# Designing a minibinder against nitrogen regulatory protein P-II

The target is nitrogen regulatory protein P-II from an Acetobacteraceae bacterium.

Target sequence: MKLLTTIFQAHQLDSVRTALIETGFSAMTVTSVRGAGVHKGTTATYRGAIYKDEFSDCIQIDLAIEAAQVEKAIEVIRTVISSEEDGVLWVRPLERFIHFHKR

Starting binder: GPEQYVVTMRAGDEEIVAFGSSPESARRMFDMWFEATNAYGLSDEERERKYRELRAIFERRLEREIERKRN

Folding the sequences together gives this model.
């Protein structure tokens, strides 16, 4: 099992979620997140003026999937996110998957 | 999509794919991954060193992606 996490801009949620479901990736968690792409803690690596891109509304999706399905999931996500849009995903090994159950 | 700037790299057990409509967007996506995954367990100095190390790898791969898109 692998855990795939992807972050993209919130307006893309419906398209990404629909494409994943239609391709067979229906077990997902969806989280609203705020991202900042500026590395904190040093000004020596910037040009003479500091510019920080403040938070934009983003969506995080987590998929717990078989290793054989990782490349397919990556392709679906990249294909649905248009060439004028941005995103990131990462894949890590998953030994256990635990659902929190509200009751 | 196929028109994006795409950088794939490994960091320990993780495979990362950062993509953006421009080199600068791809850099912001890399920073977003780094901030999301390096919040705990490191001093500020350790985190800065790790960032510089991984960012250098990312930049070399991004340069190759830029070159690929020219021809």
């Amino acid at each position: 099992m692998k855990l795939l996490t992807t972050i993209f801009q919130a307006h893309q949620l419906d398209s990404v979620r629909t494409a994943l479901i239609e391709t067979g990736f229906s077990a997902m968690t969806v989280t609203s997140v705020r991202g900042a792409g500026v590395h904190k803690g040093t000004t020596a690596t910037y040009r003479g003026a500091i510019y920080k891109d403040e938070f934009s509304d983003c969506i995080q999706i987590d998929l717990a999937i078989e290793a054989a399905q990782v490349e397919k999931a990556i392709e679906v996500i990249r294909t649905v996110i248009s060439s004028e849009e941005d995103g990131v995903l990462w894949v890590r090994p998953l030994e256990r998957f635990i659902h929190f159950h509200k009751r | 999509g196929p028109e994006q700037y795409v950088v794939t790299m490994r960091a320990g057990d993780e495979e990362i794919v950062a993509f953006g409509s421009s080199p600068e967007s791809a850099r912001r996506m890399f920073d977003m991954w780094f901030e999301a995954t390096n919040a705990y367990g490191l001093s500020d100095e350790e985190r800065e060193r790790k960032y510089r190390e991984l960012r250098a790898i990312f930049e070399r791969r991004l340069e190759r992606e830029i070159e690929r898109k020219r021809n």

Every structure and every verdict on binding here comes from computation, not from experiment.

## The binder's second strand and its helices

Problem: The binder's strand residue Gly20 grazes target Glu85 and Asp86, and its helix residue Thr37 rests on target Trp90. Do Gly20Arg and Thr37Trp favour binding or disfavour it?

Solution: They strongly disfavour predicted binding. No reliable complex emerges, perhaps because one or both bulky side chains lack room. The starting design remains the current lead.

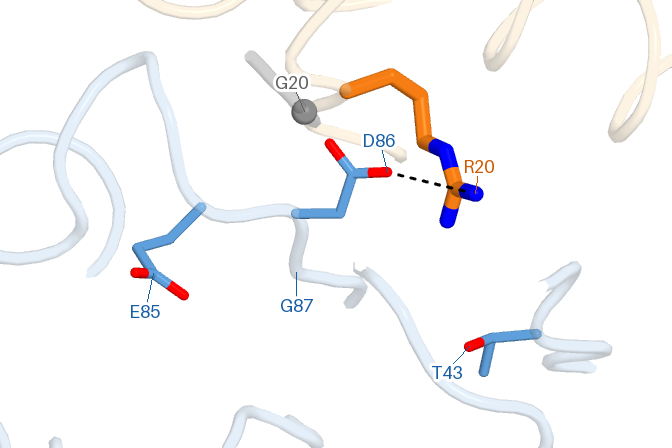
Gly20Arg near target Glu85, Asp86 and Gly87, with the old side chain gray, the new one orange and target residues blue. The close-ups each come from a single predicted structure, whose polar contacts are dashed; a bond that most other predictions lack is treated as absent in the text.

Problem: Binder Glu15 makes a backbone hydrogen bond with target Val91 and lies near the like-charged Glu71, while binder Tyr51 leans on target His39. Can Glu15Lys with Tyr51Phe be regarded as beneficial?

Solution: No, the pair is predicted to be severely detrimental. Lysine might seem to suit Glu71, but without a dependable model of the complex, neither change can be singled out.

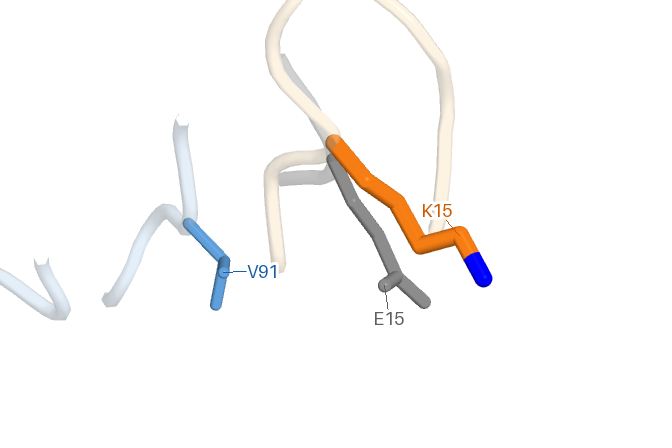
Glu15Lys beside target Val91, with the variant superimposed on the earlier design's pose.

Problem: Binder Met29 lies against target Asp86 and Gly87, and binder Glu48 hydrogen-bonds to target His39. Are Met29Gln and Glu48Lys bad news for binding?

Solution: Yes, the prediction is bad news. Gln29 keeps the same neighbours, but Lys48 finds no lasting partner. Binder Glu35 and Tyr51 also release His39, and Ser21 loses a hydrogen bond to target Asp86, so both loops may be held more loosely.

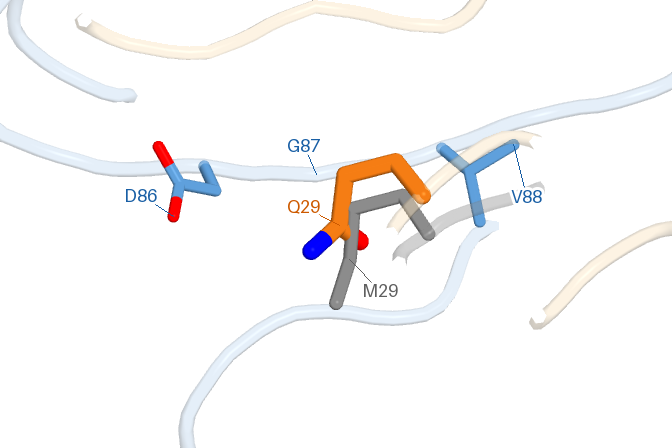
Met29Gln beside target Asp86, Gly87 and Val88.

Problem: Binder Val6 sits against target Arg78, and binder Asp13 against target Pro93. Do Val6Gln and Asp13Leu help binding or hinder it?

Solution: Neither, the prediction suggests, and the current lead stays. Both new residues keep those partners, so these peripheral sites seem to accept polar and nonpolar side chains. Binder Glu35 and Tyr51 let go of target His39 at no evident cost.

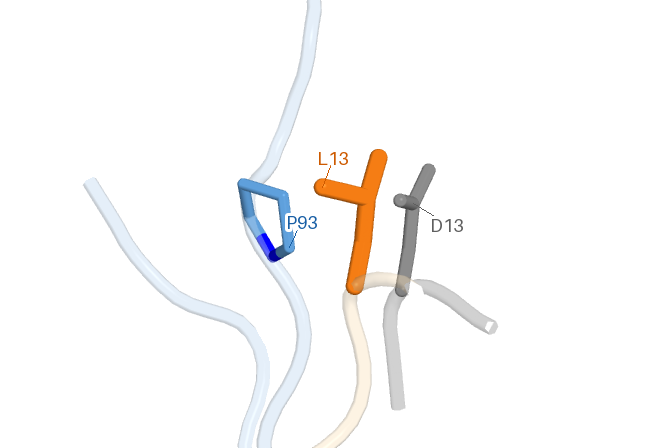
Asp13Leu beside target Pro93.

## The target loop around His39

Problem: Binder Asp31 only brushes target His39, on which Tyr51 rests. Can Asp31Tyr with Tyr51Arg be considered beneficial?

Solution: No, it is detrimental in the model. Tyr31 reaches target Val38, but Arg51 makes no stable contact, and binder Ser21 loses a hydrogen bond to target Asp86. A flexible, charged chain may substitute poorly for a ring.

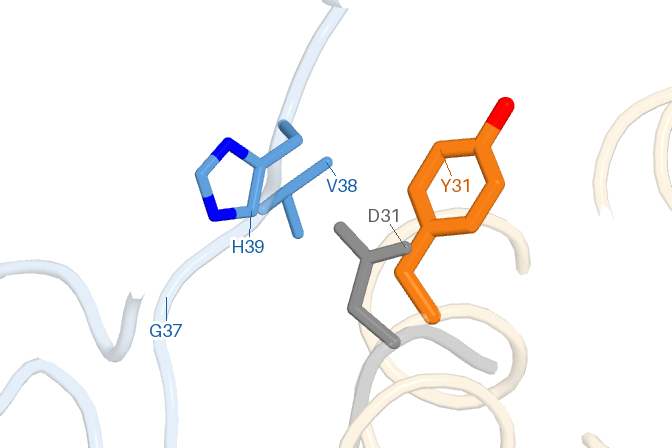
Asp31Tyr near target Gly37, Val38 and His39.

Problem: May I ask whether Asp31His and Tyr51Ser, at those same binder positions beside target His39, are bad news?

Solution: Yes, predicted binding weakens. Neither new residue holds the target, and binder Gln4 and Ser21 lose contacts along the target's Ser82 to Asp86 loop. Serine is probably too short to replace tyrosine, though His31 may share the blame.

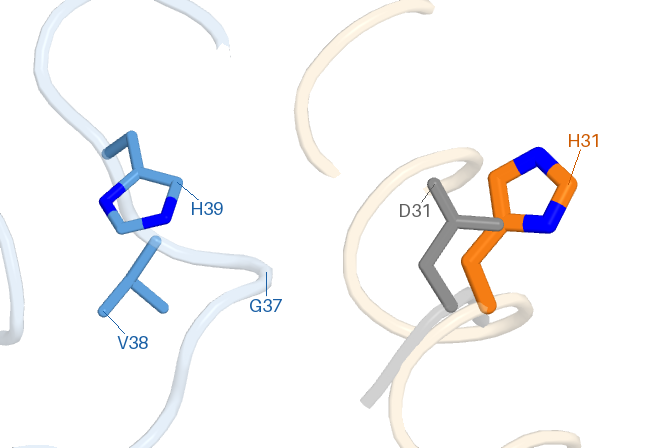
Asp31His near target Gly37, Val38 and His39.

Problem: Binder Phe34 skims target His39, to which Glu48 hydrogen-bonds. Do Phe34Leu and Glu48Arg favour binding or disfavour it?

Solution: They disfavour it in the model. Neither keeps a lasting contact, and binder Ser21 again loses its bond to target Asp86, although Val17 gains packing on target Ile74. Like lysine, arginine cannot accept a hydrogen bond through its charged end, which may matter here.

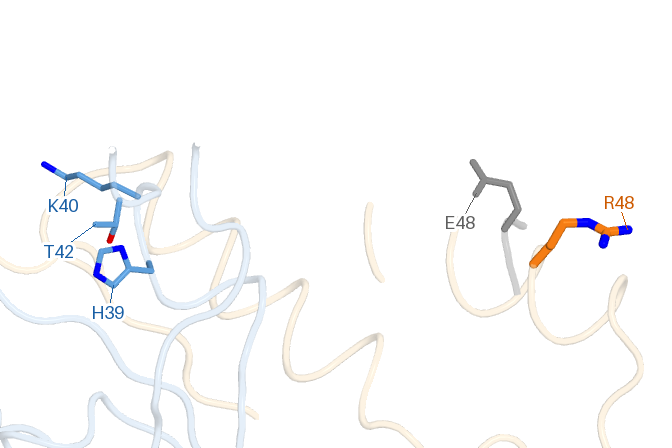
Glu48Arg near target His39, Lys40 and Thr42.

## The target loop from Ile81 to Asp86

Problem: Binder Gln4 hydrogen-bonds to the backbone of target Ser82 and Glu85 and touches Ser83. Binder Phe19 nestles among target Ile81, Asp86, Gly87 and Val88. Can Gln4Tyr with Phe19Tyr be regarded as beneficial?

Solution: No, it is predicted to be detrimental. Tyr19 preserves phenylalanine's contacts, while Tyr4 lies on Ser82 and Ser83 without hydrogen-bonding. The cost may come from those missing bonds or from putting a hydroxyl among nonpolar neighbours.

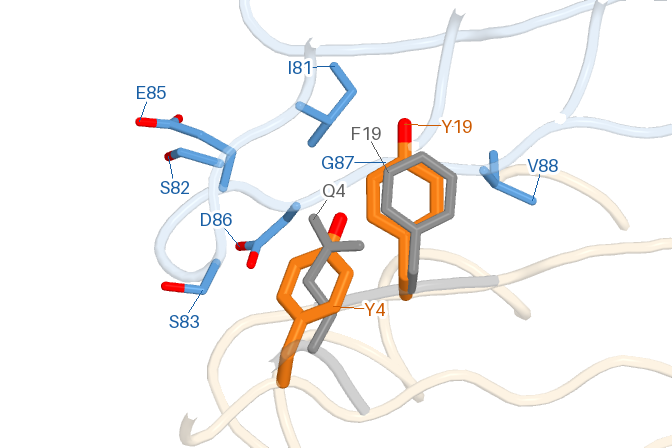
Phe19Tyr and Gln4Tyr near target Ile81, Ser82, Ser83 and Val88.

Problem: Binder Gln4 holds that same loop, and Met32 touches target Ile7. Are Gln4Arg and Met32Gln bad news?

Solution: No, the prediction is neither good nor bad, and the current lead stays. Arg4 bonds to the backbone of target Arg78, Ile81 and Ser82, and Gln32 touches target Ile7 and Val88. Arginine plausibly takes over glutamine's job as a hydrogen-bond donor, though binder Val6 loses its packing on Arg78.

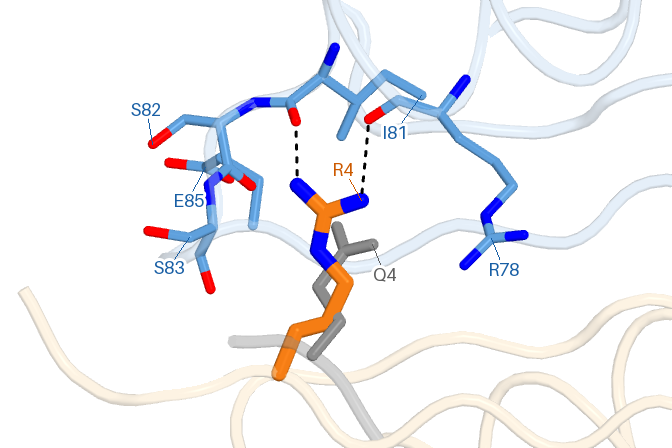
Gln4Arg near target Arg78, Ile81, Ser82 and Ser83.

Problem: Near Gln4's hold on this loop, binder Ser21 touches target Glu84 and bonds to Asp86 through both backbone and side chain. Do Gln4Trp and Ser21Asp favour binding or disfavour it?

Solution: They sharply disfavour predicted binding. Trp4 retains a bond to the target's Ser82 backbone, but Asp21 trades serine's bonds for a negative charge beside Asp86. Repulsion is a likely contributor, and a new salt bridge from binder Glu14 to target Arg92 does not compensate.

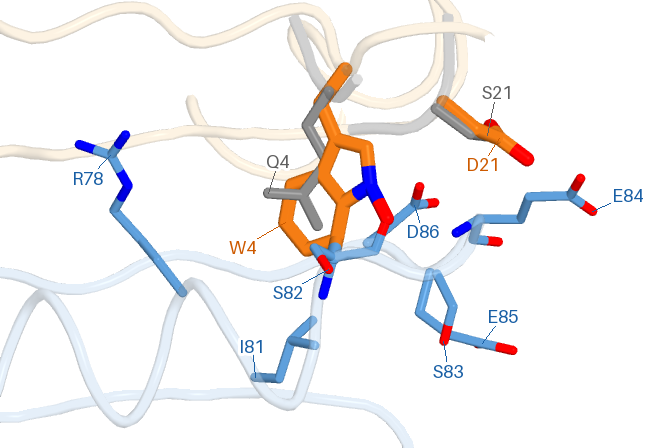
Gln4Trp and Ser21Asp near target Ser82, Glu84, Glu85 and Asp86.

## The target strand from Gly87 to Pro93

Problem: Binder Ala18 lightly touches target Gly87 and Val88, and Ala36 sits on target Trp90. Can Ala18Gln with Ala36Val be considered beneficial?

Solution: No, it is computed to be detrimental. The contacts are essentially unchanged and do not explain why, although either larger side chain could crowd its surroundings.

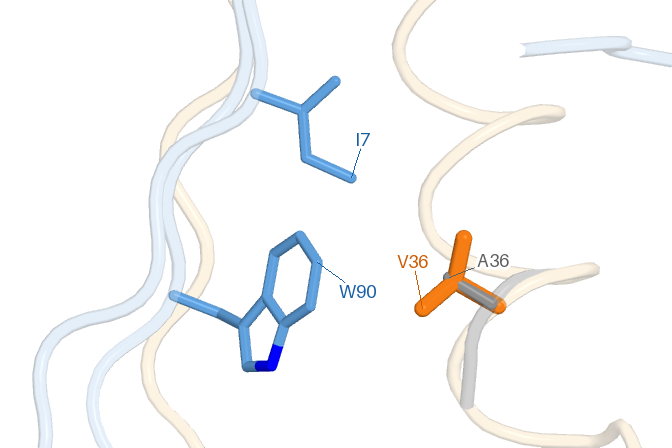
Ala36Val near target Ile7 and Trp90.

Problem: Binder Asp13 meets target Pro93, and Glu14 lies along target Arg92. Might Asp13Glu and Glu14Asn be bad news?

Solution: No, predicted binding hardly moves, so the current lead stays. Glu13 still meets Pro93, while Asn14 only grazes target Trp90, Val91 and Arg92. This end of the binder strand appears forgiving.

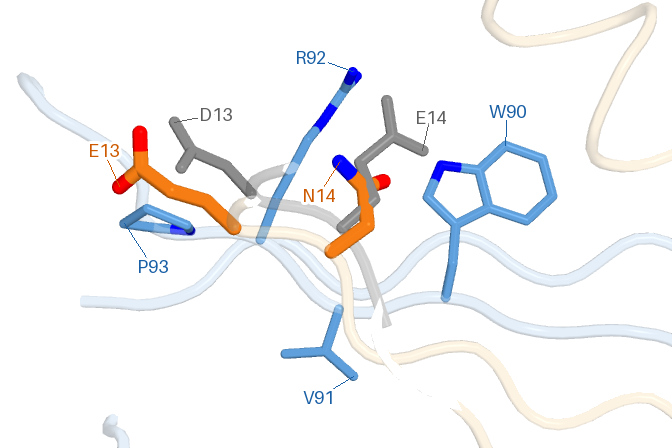
Asp13Glu and Glu14Asn near target Trp90, Val91, Arg92 and Pro93.

Problem: Binder Ile16 brushes target Val88, Leu89 and Trp90, and Ser25 hydrogen-bonds to target Asp86. Do Ile16Met and Ser25Tyr favour binding or disfavour it?

Solution: They disfavour it, by prediction. Met16 settles on Val88, and Tyr25 presses against Asp86 without the hydrogen bond. The ring may be too bulky there, or methionine may suit a strand less well than the branched isoleucine.

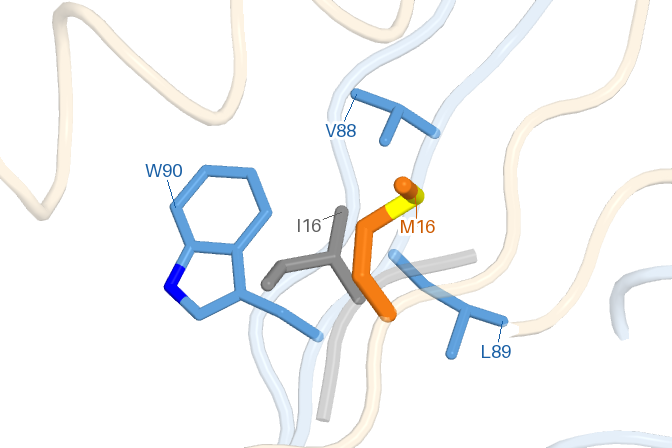
Ile16Met beside target Val88, Leu89 and Trp90.

Problem: Binder Glu15 pairs with target Val91 near the acidic Glu71, and Ser25 bonds to target Asp86. Can Glu15Leu with Ser25Gly be regarded as beneficial?

Solution: Yes, it is predicted to be beneficial and becomes the current lead. Leu15 keeps the backbone bond without the like charge, while Gly25 scarcely reaches Asp86. Binder Gln4 shifts from target Ser82 and Ser83 to bond with Arg78, and Ser21 loses its side-chain bond to Asp86. Relief of repulsion may help, but the Glu15Lys variant also removed that charge and fared badly, so leucine's nonpolar character or the accompanying changes may matter too.

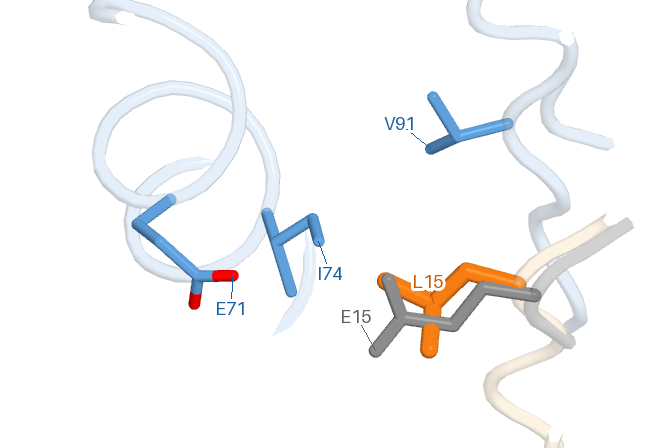
Glu15Leu near target Glu71, Ile74 and Val91.

Problem: In the current lead, binder Ile16 skims target Val88 to Trp90, and Tyr51 just reaches target Thr42. Are Ile16Glu and Tyr51Trp bad news?

Solution: Yes, the prediction is very bad news. No credible complex forms. A charge beside those nonpolar residues could be costly, as could the larger ring at 51.

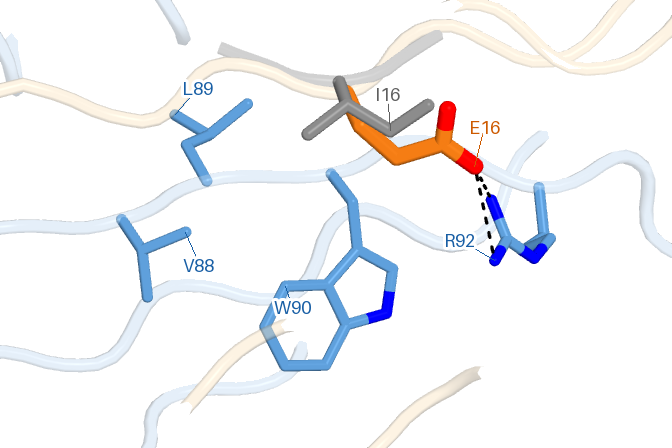
Ile16Glu near target Val88, Leu89, Trp90 and Arg92.

## The loops flanking the target strand

Problem: Binder Gly1 grazes target Arg78, and Gly20 grazes target Glu85 and Asp86. Do Gly1Glu and Gly20Asn favour binding or disfavour it?

Solution: They heavily disfavour predicted binding, leaving no trustworthy arrangement of the two chains. Both replacements of Gly20 accompany this result, hinting at a need for glycine's small size or backbone freedom, though neither is tested alone.

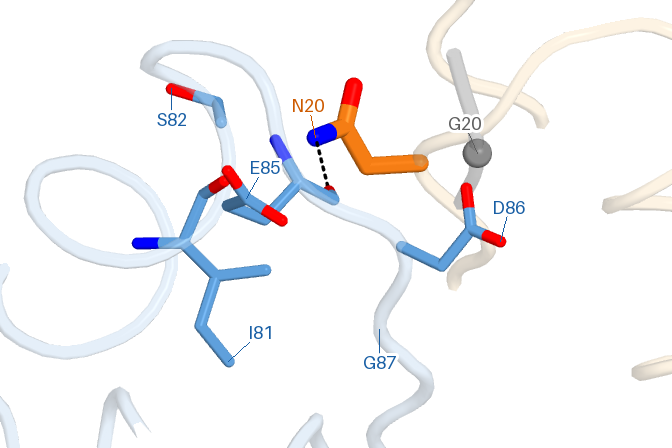
Gly20Asn near target Glu85, Asp86 and Gly87.

Problem: Binder Ala26 has no persistent target contact, and Glu35 now rests on target Val38. Can Ala26Leu with Glu35Ser be considered beneficial?

Solution: Yes, predicted binding improves, and this variant becomes the current lead. Leu26 also stays clear of the target, and Ser35 lightly touches target Ala36, Gly37, Val38 and Thr42. A few contacts elsewhere disappear, so contacts do not explain the gain. Serine might leave the loop more room, or leucine might steady the binder's fold.

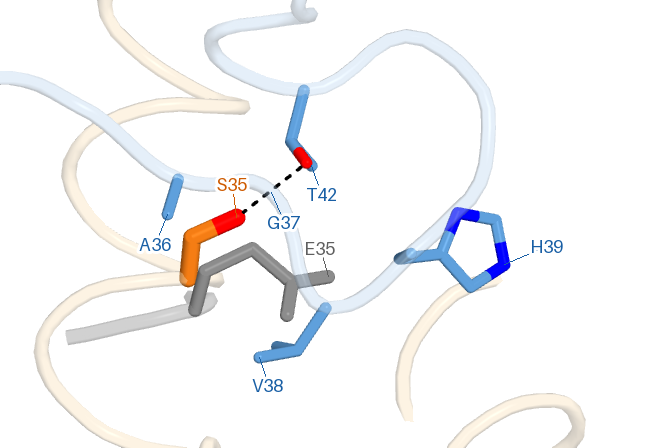
Glu35Ser near target Ala36, Gly37, Val38, His39 and Thr42.

Problem: Binder Ile16 brushes target Val88 to Trp90, while Ser21 touches target Glu84 and bonds to Asp86 through its backbone. Would Ile16Val and Ser21Pro be bad news?

Solution: No, they are predicted to be neither good nor bad, and the current lead stays. Val16 keeps the same light contacts. Pro21 loses the hydrogen bond but packs along target Glu84 to Asp86, which may compensate.

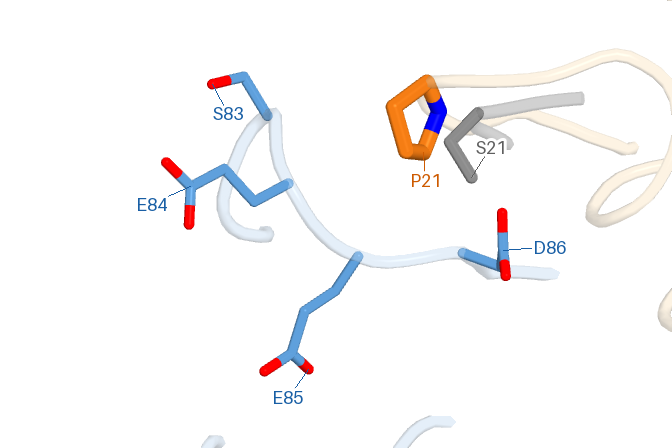
Ser21Pro near target Glu84, Glu85 and Asp86.

## What this target wants from a binder

The best design carries Glu15Leu, Ser25Gly, Ala26Leu and Glu35Ser. Its interface is modelled with confidence, and it is predicted to bind better than the starting design.

Final binder: GPEQYVVTMRAGDELIVAFGSSPEGLRRMFDMWFSATNAYGLSDEERERKYRELRAIFERRLEREIERKRN

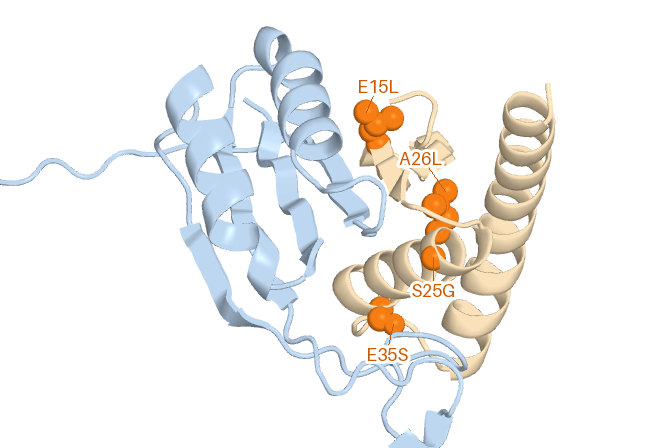
The whole final complex, with the target pale blue, the binder pale orange and the changed side chains as orange spheres.

The predictions favour a binder strand whose Leu15, Val17 and Phe19 pair through the backbone with target Val91, Leu89 and Gly87. Nonpolar side chains suit this strand: Val17 covers target Ile74 and Leu89, Phe19 reaches Ile81 and Val88, and position 16 accepts isoleucine or valine. From the binder's helix, Met29 and Met32 cover target Val88 and Ile7, while Trp33, Ala36 and Thr37 pack on Trp90.

Around this core, the predictions favour a hydrogen-bond donor such as glutamine or arginine at binder position 4, glycine at 20, small neutral residues at 21, 25 and 35, and tyrosine at 51. Binder Glu14 and Arg28 form salt bridges with target Arg92 and Asp86, although positions 13 and 14 appear tolerant.

The predictions argue against acids facing target Glu71 or Asp86, charge at binder position 16, positive charge at 48, aromatic rings at 4, and added bulk at 20, 36 or 37. Because every change comes paired with another, each preference remains an inference.